# Side-chain replacements in a minibinder against ribosomal RNA methyltransferase H

The site studied here poses a problem of mixed chemistry. It combines nonpolar side chains, which favor burial, with arginines, glutamates and tyrosines, which are costly to strip of water unless they find polar partners. It belongs to ribosomal RNA large subunit methyltransferase H from the Terrabacteria group, and the binder was an 86-residue helical miniprotein.

Target sequence: MTVDLIVVGNLKERYLLEAQREYLKRLQRYGSVRVIEVKEARESKQTSEADIQKLLDEEAQSIREKLQPNTFRIGLVVEGKQLDSVAFSEKIESILTYQSSHLTFIIGGSHGLSSDFKKELNFRLSFSEMTFPHQLMRIIFLEQLYRAMRIRYNEPYHK

Starting binder: GDDEDLDEAIEELADDIKLKAIIFIIIFKFLRKEYKKAAKENPDNPKKVRKFLMISLKFAKGWANDIIEDAEELEELEEERRRRRQ

In silico complex, binder last:
Amino acid sequence: MTVDLIVVGNLKERYLLEAQREYLKRLQRYGSVRVIEVKEARESKQTSEADIQKLLDEEAQSIREKLQPNTFRIGLVVEGKQLDSVAFSEKIESILTYQSSHLTFIIGGSHGLSSDFKKELNFRLSFSEMTFPHQLMRIIFLEQLYRAMRIRYNEPYHK
Amino acid sequence: GDDEDLDEAIEELADDIKLKAIIFIIIFKFLRKEYKKAAKENPDNPKKVRKFLMISLKFAKGWANDIIEDAEELEELEEERRRRRQ
């Protein structure tokens, strides 16, 4: 199993960096899990809808440059399908069995993901109606992935 | 052996609970900050502030319930270890 997590922006707080490190350590026994940071596009003085669309398109291009060929693309977006831990684990297993041995999860920046880029996703996933800062969403995702892997391998993490 | 595997499972789950609890505190601090912001920005719209609070508390409850489930499982593993030592 190979998982890439492409995220727009970086972690700025030590406690988030430490949390990411701890989850990546826990995940390494299930496969290769990598975090790939792309630069968040700089906002202009005018924050019009057209300016936001340009920023999102720039970020989308940076994300595309980091995608591996034949990867199953999952975007974390608030309008995505909410899956509980068992359903998420089953979704991952189904993808690994029938679609690809490589999954890519994508978390957008402050303004989310480009509408055009969302059309390139194979699946849209949500963990909450709440819009979390993308830095915190990264940590929430790593915990959810770890829980899903424990369930997949029949570990006593979640029944 | 089996006893070493059980000891390792107990320590791993305890460490997982500790990490999840630390992340819960961080999430709760964020939710508190966003609640204060919502209340400040919507002084005449208490329904919007209450909806935000409800969504925030549902998320926090889910995270807390996961910690509780892990703690219950840890108690089961610790009981099993005690049984094996008898």

All structures and effects on binding were computed from a model's assessment of the interface, and none was measured. Each design was built on, and compared with, the best design so far. Replacements always refer to the binder.

## 1. I26V

Binder I26, in the first helix, rested against target Y15. Under I26V, predicted affinity held steady, and the starting design was retained. Valine kept the Y15 contact, and binder L31 settled against target M130. The extra carbon of isoleucine was apparently dispensable.

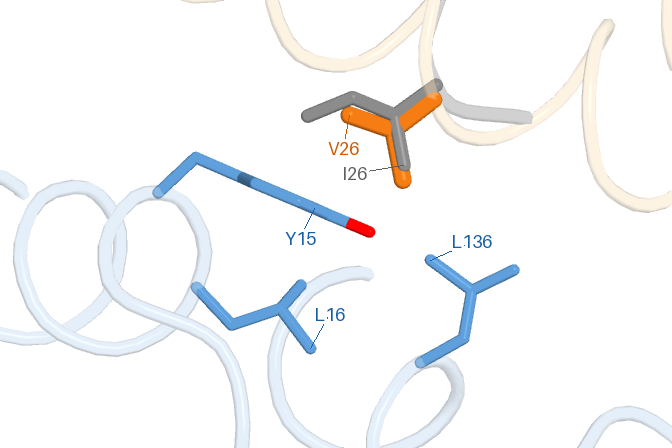
I26V near target Y15, L16 and L136, with the old side chain in gray, the new one in orange and target residues in blue. These views use one predicted model apiece and draw its polar contacts as dashes; a bond that most other predictions lack is treated as absent in the text.

## 2. F59I

Binder F59, in the second helix, lay against target S128, F132 and I140. As for F59I, the binder ended up binding worse in the model. Isoleucine touched F132 and M130 but lost S128 and I140, suggesting that a smaller, branched side chain could not span the surface covered by the ring.

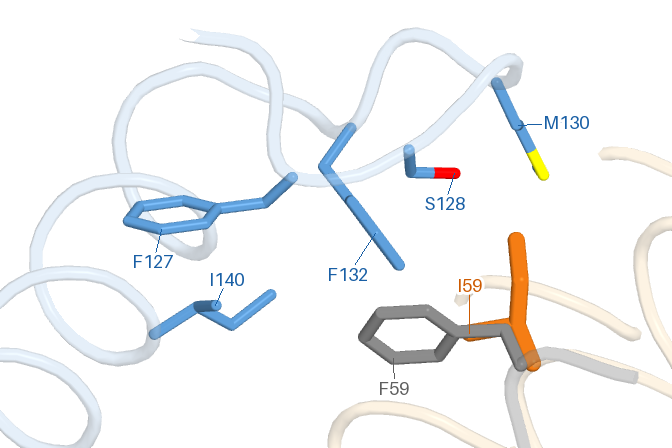
F59I with target F127, S128, M130, F132 and I140.

## 3. L31K/F59H

Binder L31 grazed target M130 and F132, while F59 contacted S128, F132 and I140. If L31K/F59H were made, binding would probably be severely compromised. No reliable pose was obtained. Placing charged and polar groups at a nonpolar patch was a plausible cause, but the two effects could not be separated.

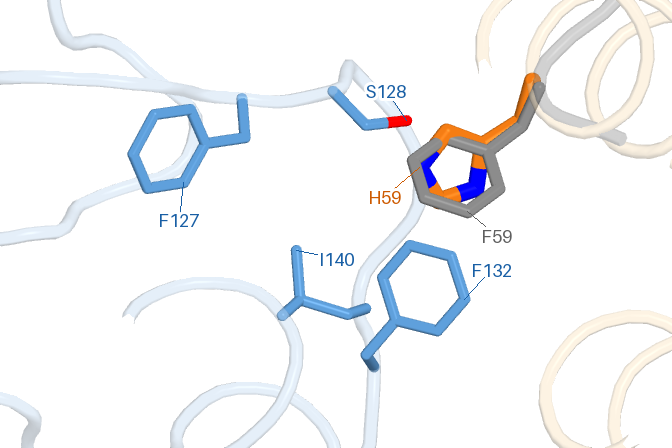
F59H, laid onto the earlier design's pose, with target F127, S128, F132 and I140.

## 4. I27F

Binder I27, in the first helix, sat against target L136 and I140. Under I27F, predicted affinity went down. The ring contacted F132 and L136 but not I140, and farther along the helix, binder D16 lost its hydrogen bond to target Y146. The added bulk may have disturbed the seating of the helix.

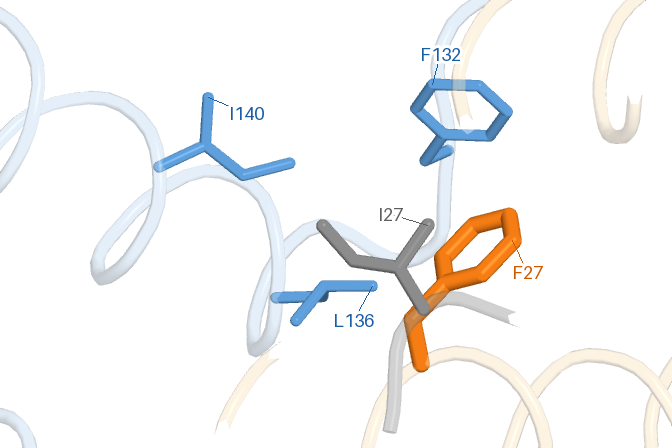
I27F with target F132, L136 and I140.

## 5. F30H

Binder F30, also in the first helix, covered target F132, P133 and L136. With F30H, the binder was predicted to bind worse. Histidine retained P133 and L136 but lost F132, probably because its smaller, more polar ring suited this hydrophobic surface less well.

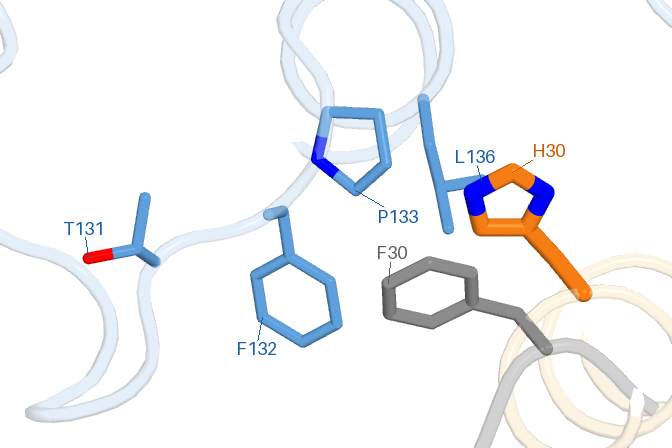
F30H with target T131, F132, P133 and L136.

## 6. G1M

The binder's N-terminal glycine had no persistent target contact. If G1M were made, binding would probably be improved, and this became the best design so far. Methionine reached target P156, and binder L31 closed onto target M130. Because the latter contact had also appeared with I26V without benefit, the new nonpolar contact at the terminus was the likelier explanation.

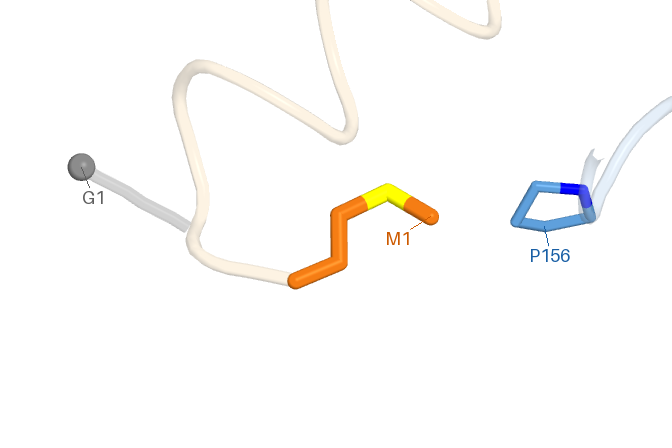
G1M beside target P156, with the old binder laid onto the new pose.

## 7. D16N

Binder D16, in the first helix, formed a salt bridge with target R26 and both packed against and hydrogen-bonded to Y146. Under D16N, computed affinity fell. Asparagine still touched Y146 but made neither polar interaction. As it is close to aspartate in size, the result pointed to a need for the carboxylate.

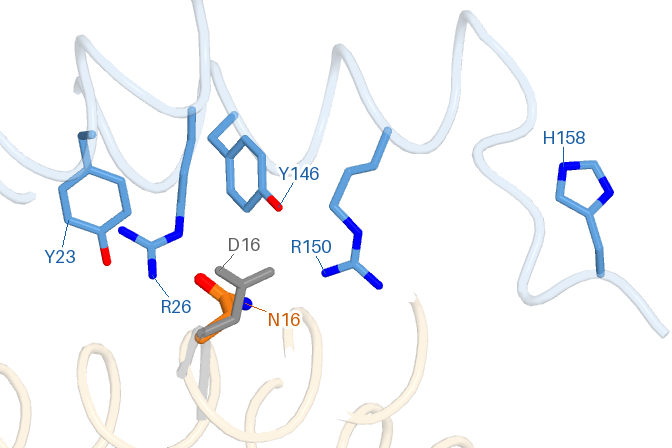
D16N with target Y23, R26, Y146, R150 and H158.

## 8. L13F

Binder L13, a helical turn before D16, only brushed target R150 and Y157. As for L13F, the modelled binder ended up binding worse. The ring packed against Y157, but binder D16 lost its hold on target Y146 and approached the like-charged E143. The new contact seemed to come at the expense of this polar arrangement.

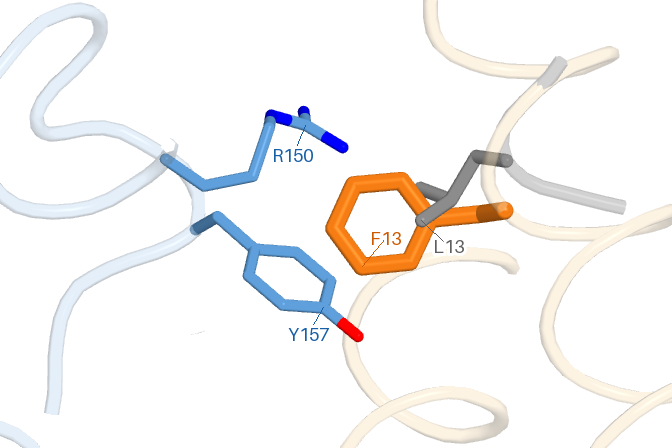
L13F with target R150 and Y157.

## 9. K20A

Binder K20, in the first helix, formed a salt bridge with target E143 but also lay near the positive R147. If K20A were made, binding would probably be strengthened, and the replacement was carried forward with G1M. Alanine only lightly touched target Y23. Relief of repulsion and crowding may have outweighed the lost salt bridge.

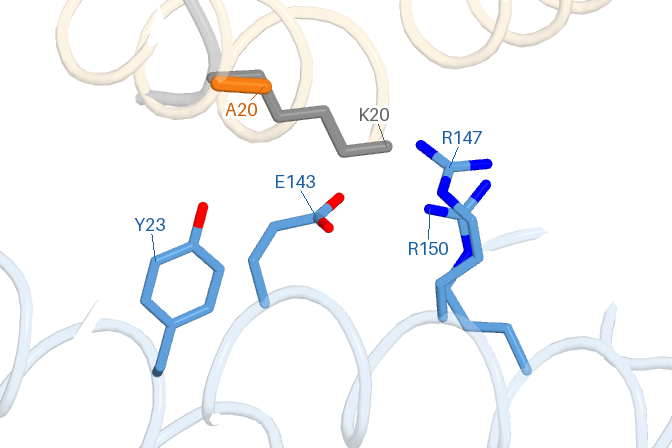
K20A with target Y23, E143, R147 and R150.

## 10. D16P

Binder D16 still engaged target R26 and Y146. Under D16P, predicted affinity dropped sharply. Proline scarcely reached R26, and the pose shifted, breaking the salt bridge from binder E12 to target R29 and separating binder I23 and I27 from target I139 and I140. Proline lacks both the charge and a backbone amide hydrogen, so it probably disrupted the helix as well.

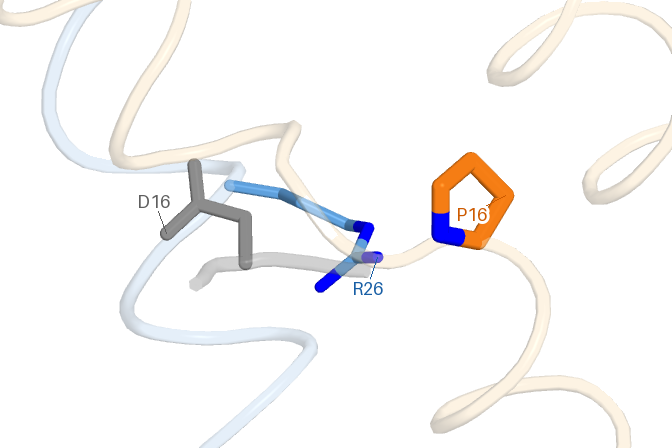
D16P beside target R26, with the old binder laid onto the new pose.

## 11. L13T/F30W

Binder L13 grazed target R150, and F30 covered F132, P133 and L136. With L13T/F30W, the binder was expected to bind about as well as before, and the pair was not kept. Threonine made no lasting contact. Tryptophan preserved the contacts of F30 and added M130, while binder L31 lost target F132. The larger ring appeared to fit, although opposing effects could have cancelled.

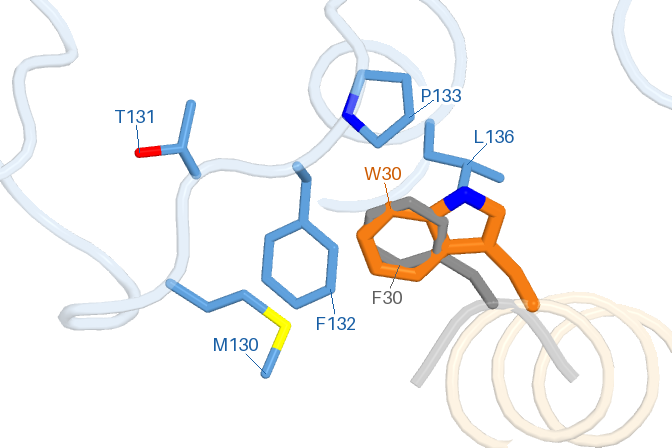
F30W with target M130, T131, F132, P133 and L136.

## 12. I23M/K51H

Binder I23, in the first helix, contacted target I139, and K51, in the second, skimmed E129. If I23M/K51H were made, binding would probably be greatly weakened. Methionine touched target Y23 and I139, and histidine found no stable partner. The pose moved, separating binder E12 from target R29 and binder D16 from target Y146. The longer methionine may have displaced the helix, but neither replacement was tested alone.

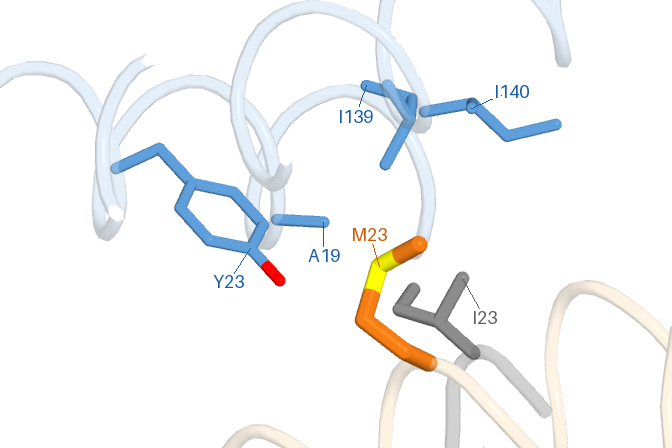
I23M with target A19, Y23, I139 and I140.

## 13. R50D/E73Q

In the binder's second helix, R50 had no regular target contact and E73 leaned on target Y157. Under R50D/E73Q, predicted affinity went up, and both replacements joined the best design so far. Neither new residue made a steady contact. Binder D66 no longer lay close to the like-charged target E143, which may have helped, but the contacts did not clearly explain the gain or assign it to either replacement.

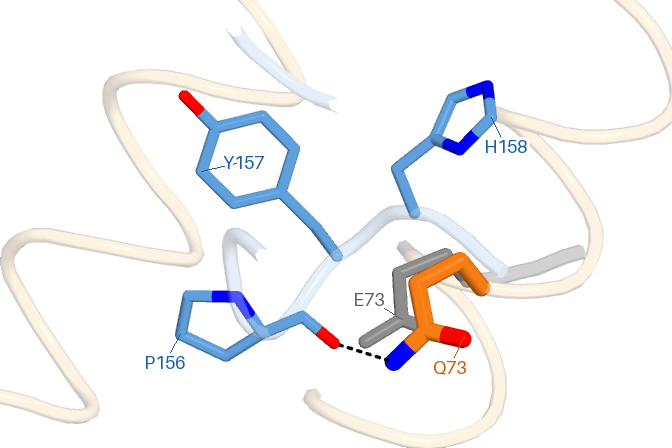
E73Q with target P156, Y157 and H158.

## 14. L13T

Binder L13 remained in marginal contact with target R150. As for L13T alone, the binder ended up with weaker predicted binding. Threonine had no consistent contact, and its lower helix propensity may have mattered. In hindsight, F30W might have offset a penalty in design 11, although the background differed.

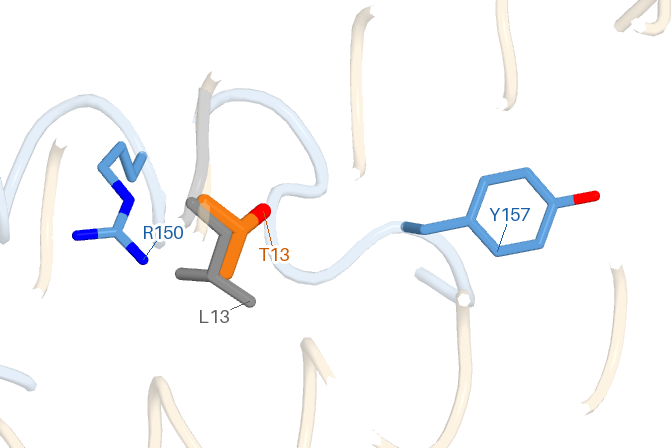
L13T with target R150 and Y157.

## 15. D16E

Binder D16 paired with target R26 and hydrogen-bonded to Y146. If D16E were made, binding would probably be badly compromised. Glutamate kept the hydrogen bond and touched R26, but its salt bridge moved to R150, and binder L19 lost target R26. Together with D16N and D16P, this suggested that the position required both the charge and the short reach of aspartate.

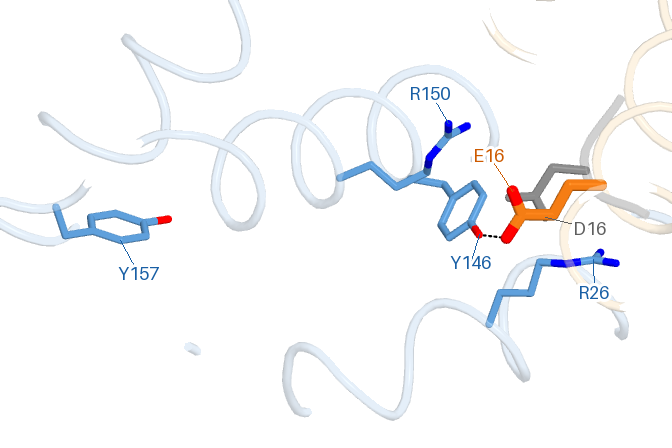
D16E with target R26, Y146, R150 and Y157.

## 16. F30I

Binder F30 lay across target F132, P133 and L136. Under F30I, computed affinity fell steeply. Isoleucine retained only L136, while binder I27 lost target I140 and binder F59 lost target S128. Hydrophobicity alone seemed insufficient, and the results with histidine and tryptophan were also consistent with a preference for a broad, largely nonpolar ring.

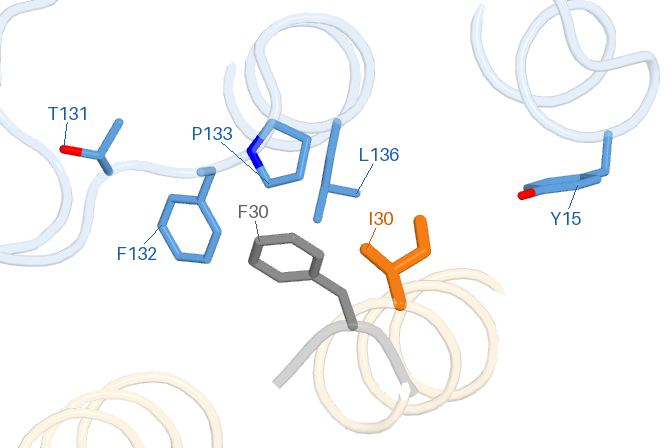
F30I with target Y15, T131, F132, P133 and L136.

## 17. L13G

Binder L13 lay just within reach of target R150. With L13G, the modelled binder bound worse. Glycine made no steady contact, and binder L19 and F59 lost target R26 and I140, respectively. As phenylalanine, threonine and glycine all favor helices less than leucine does, L13 may have served mainly to support the helix near D16.

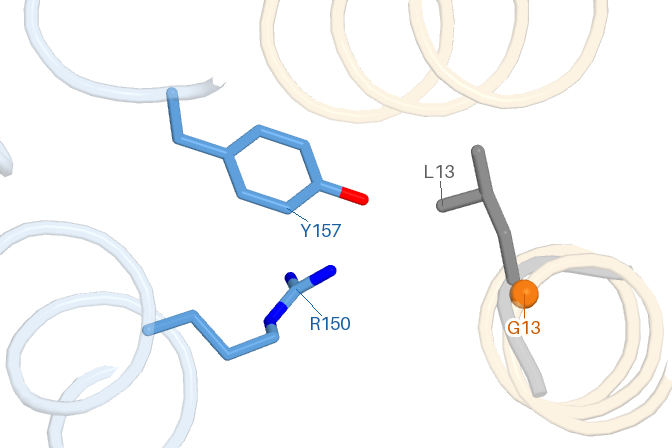
L13G with target R150 and Y157.

## 18. A20F/F52W

Binder A20 lightly touched target Y23 and E143, and F52, in the second helix, rested on M130. If A20F/F52W were made, binding would probably be much poorer. Phenylalanine contacted target Y23, E143 and Y146, while tryptophan stayed on M130. Pressing a ring against the charged E143 could have been costly, in keeping with the predicted benefit of alanine here, but F52W may also have contributed.

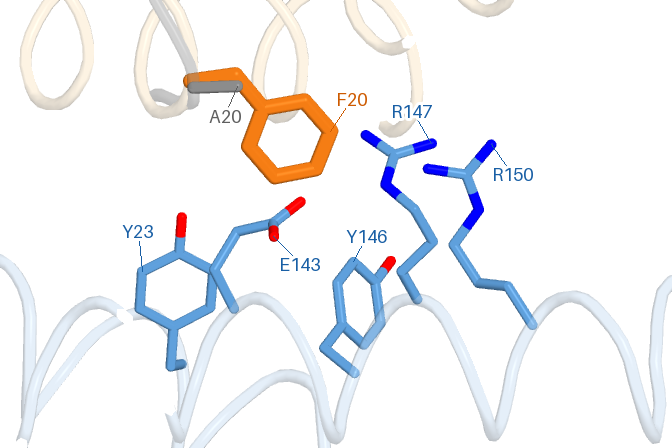
A20F with target Y23, E143, Y146, R147 and R150.

## What the target favors

The best design overall carried G1M/K20A/R50D/E73Q. It was predicted to bind far better than the starting design, with a confidently modelled interface.

Final binder: MDDEDLDEAIEELADDIKLAAIIFIIIFKFLRKEYKKAAKENPDNPKKVDKFLMISLKFAKGWANDIIEDAEQLEELEEERRRRRQ

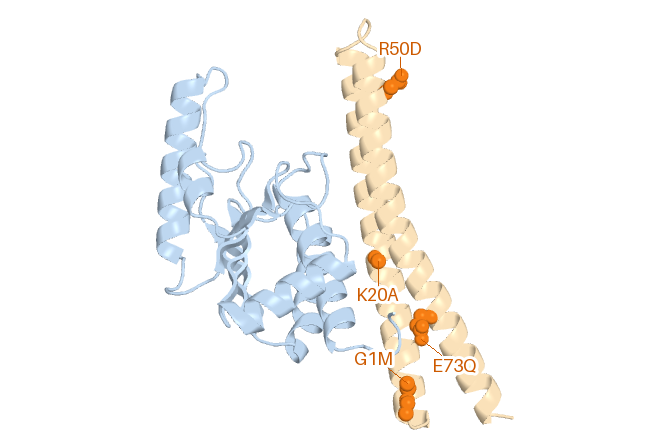
The final complex, with the target in pale blue, the binder in pale orange and side chains that differ from the start as orange spheres.

The predictions favored broad aromatic rings at binder positions 30 and 59 and isoleucine at 27, together covering target F132, P133, L136 and I140. Binder L19, I23, L31, F52, I55 and W63 extended this packing, though none was varied alone. At position 26, either isoleucine or valine sufficed against target Y15.

On the polar side, the predictions favored aspartate specifically at binder position 16, facing target R26 and Y146, with leucine at 13 and a small residue at 20. Binder E12 paired with target R29, D66 with R147, and D70 with R147 and R150, although these acids were not varied. Methionine at position 1 and the R50D/E73Q pair were also favored.

The predictions argued against smaller or more polar residues at the aromatic positions, added bulk at 27, lysine at 20 near target R147, and changes that pulled binder D16 or E12 from their partners. New contacts did not make up for losing those interactions.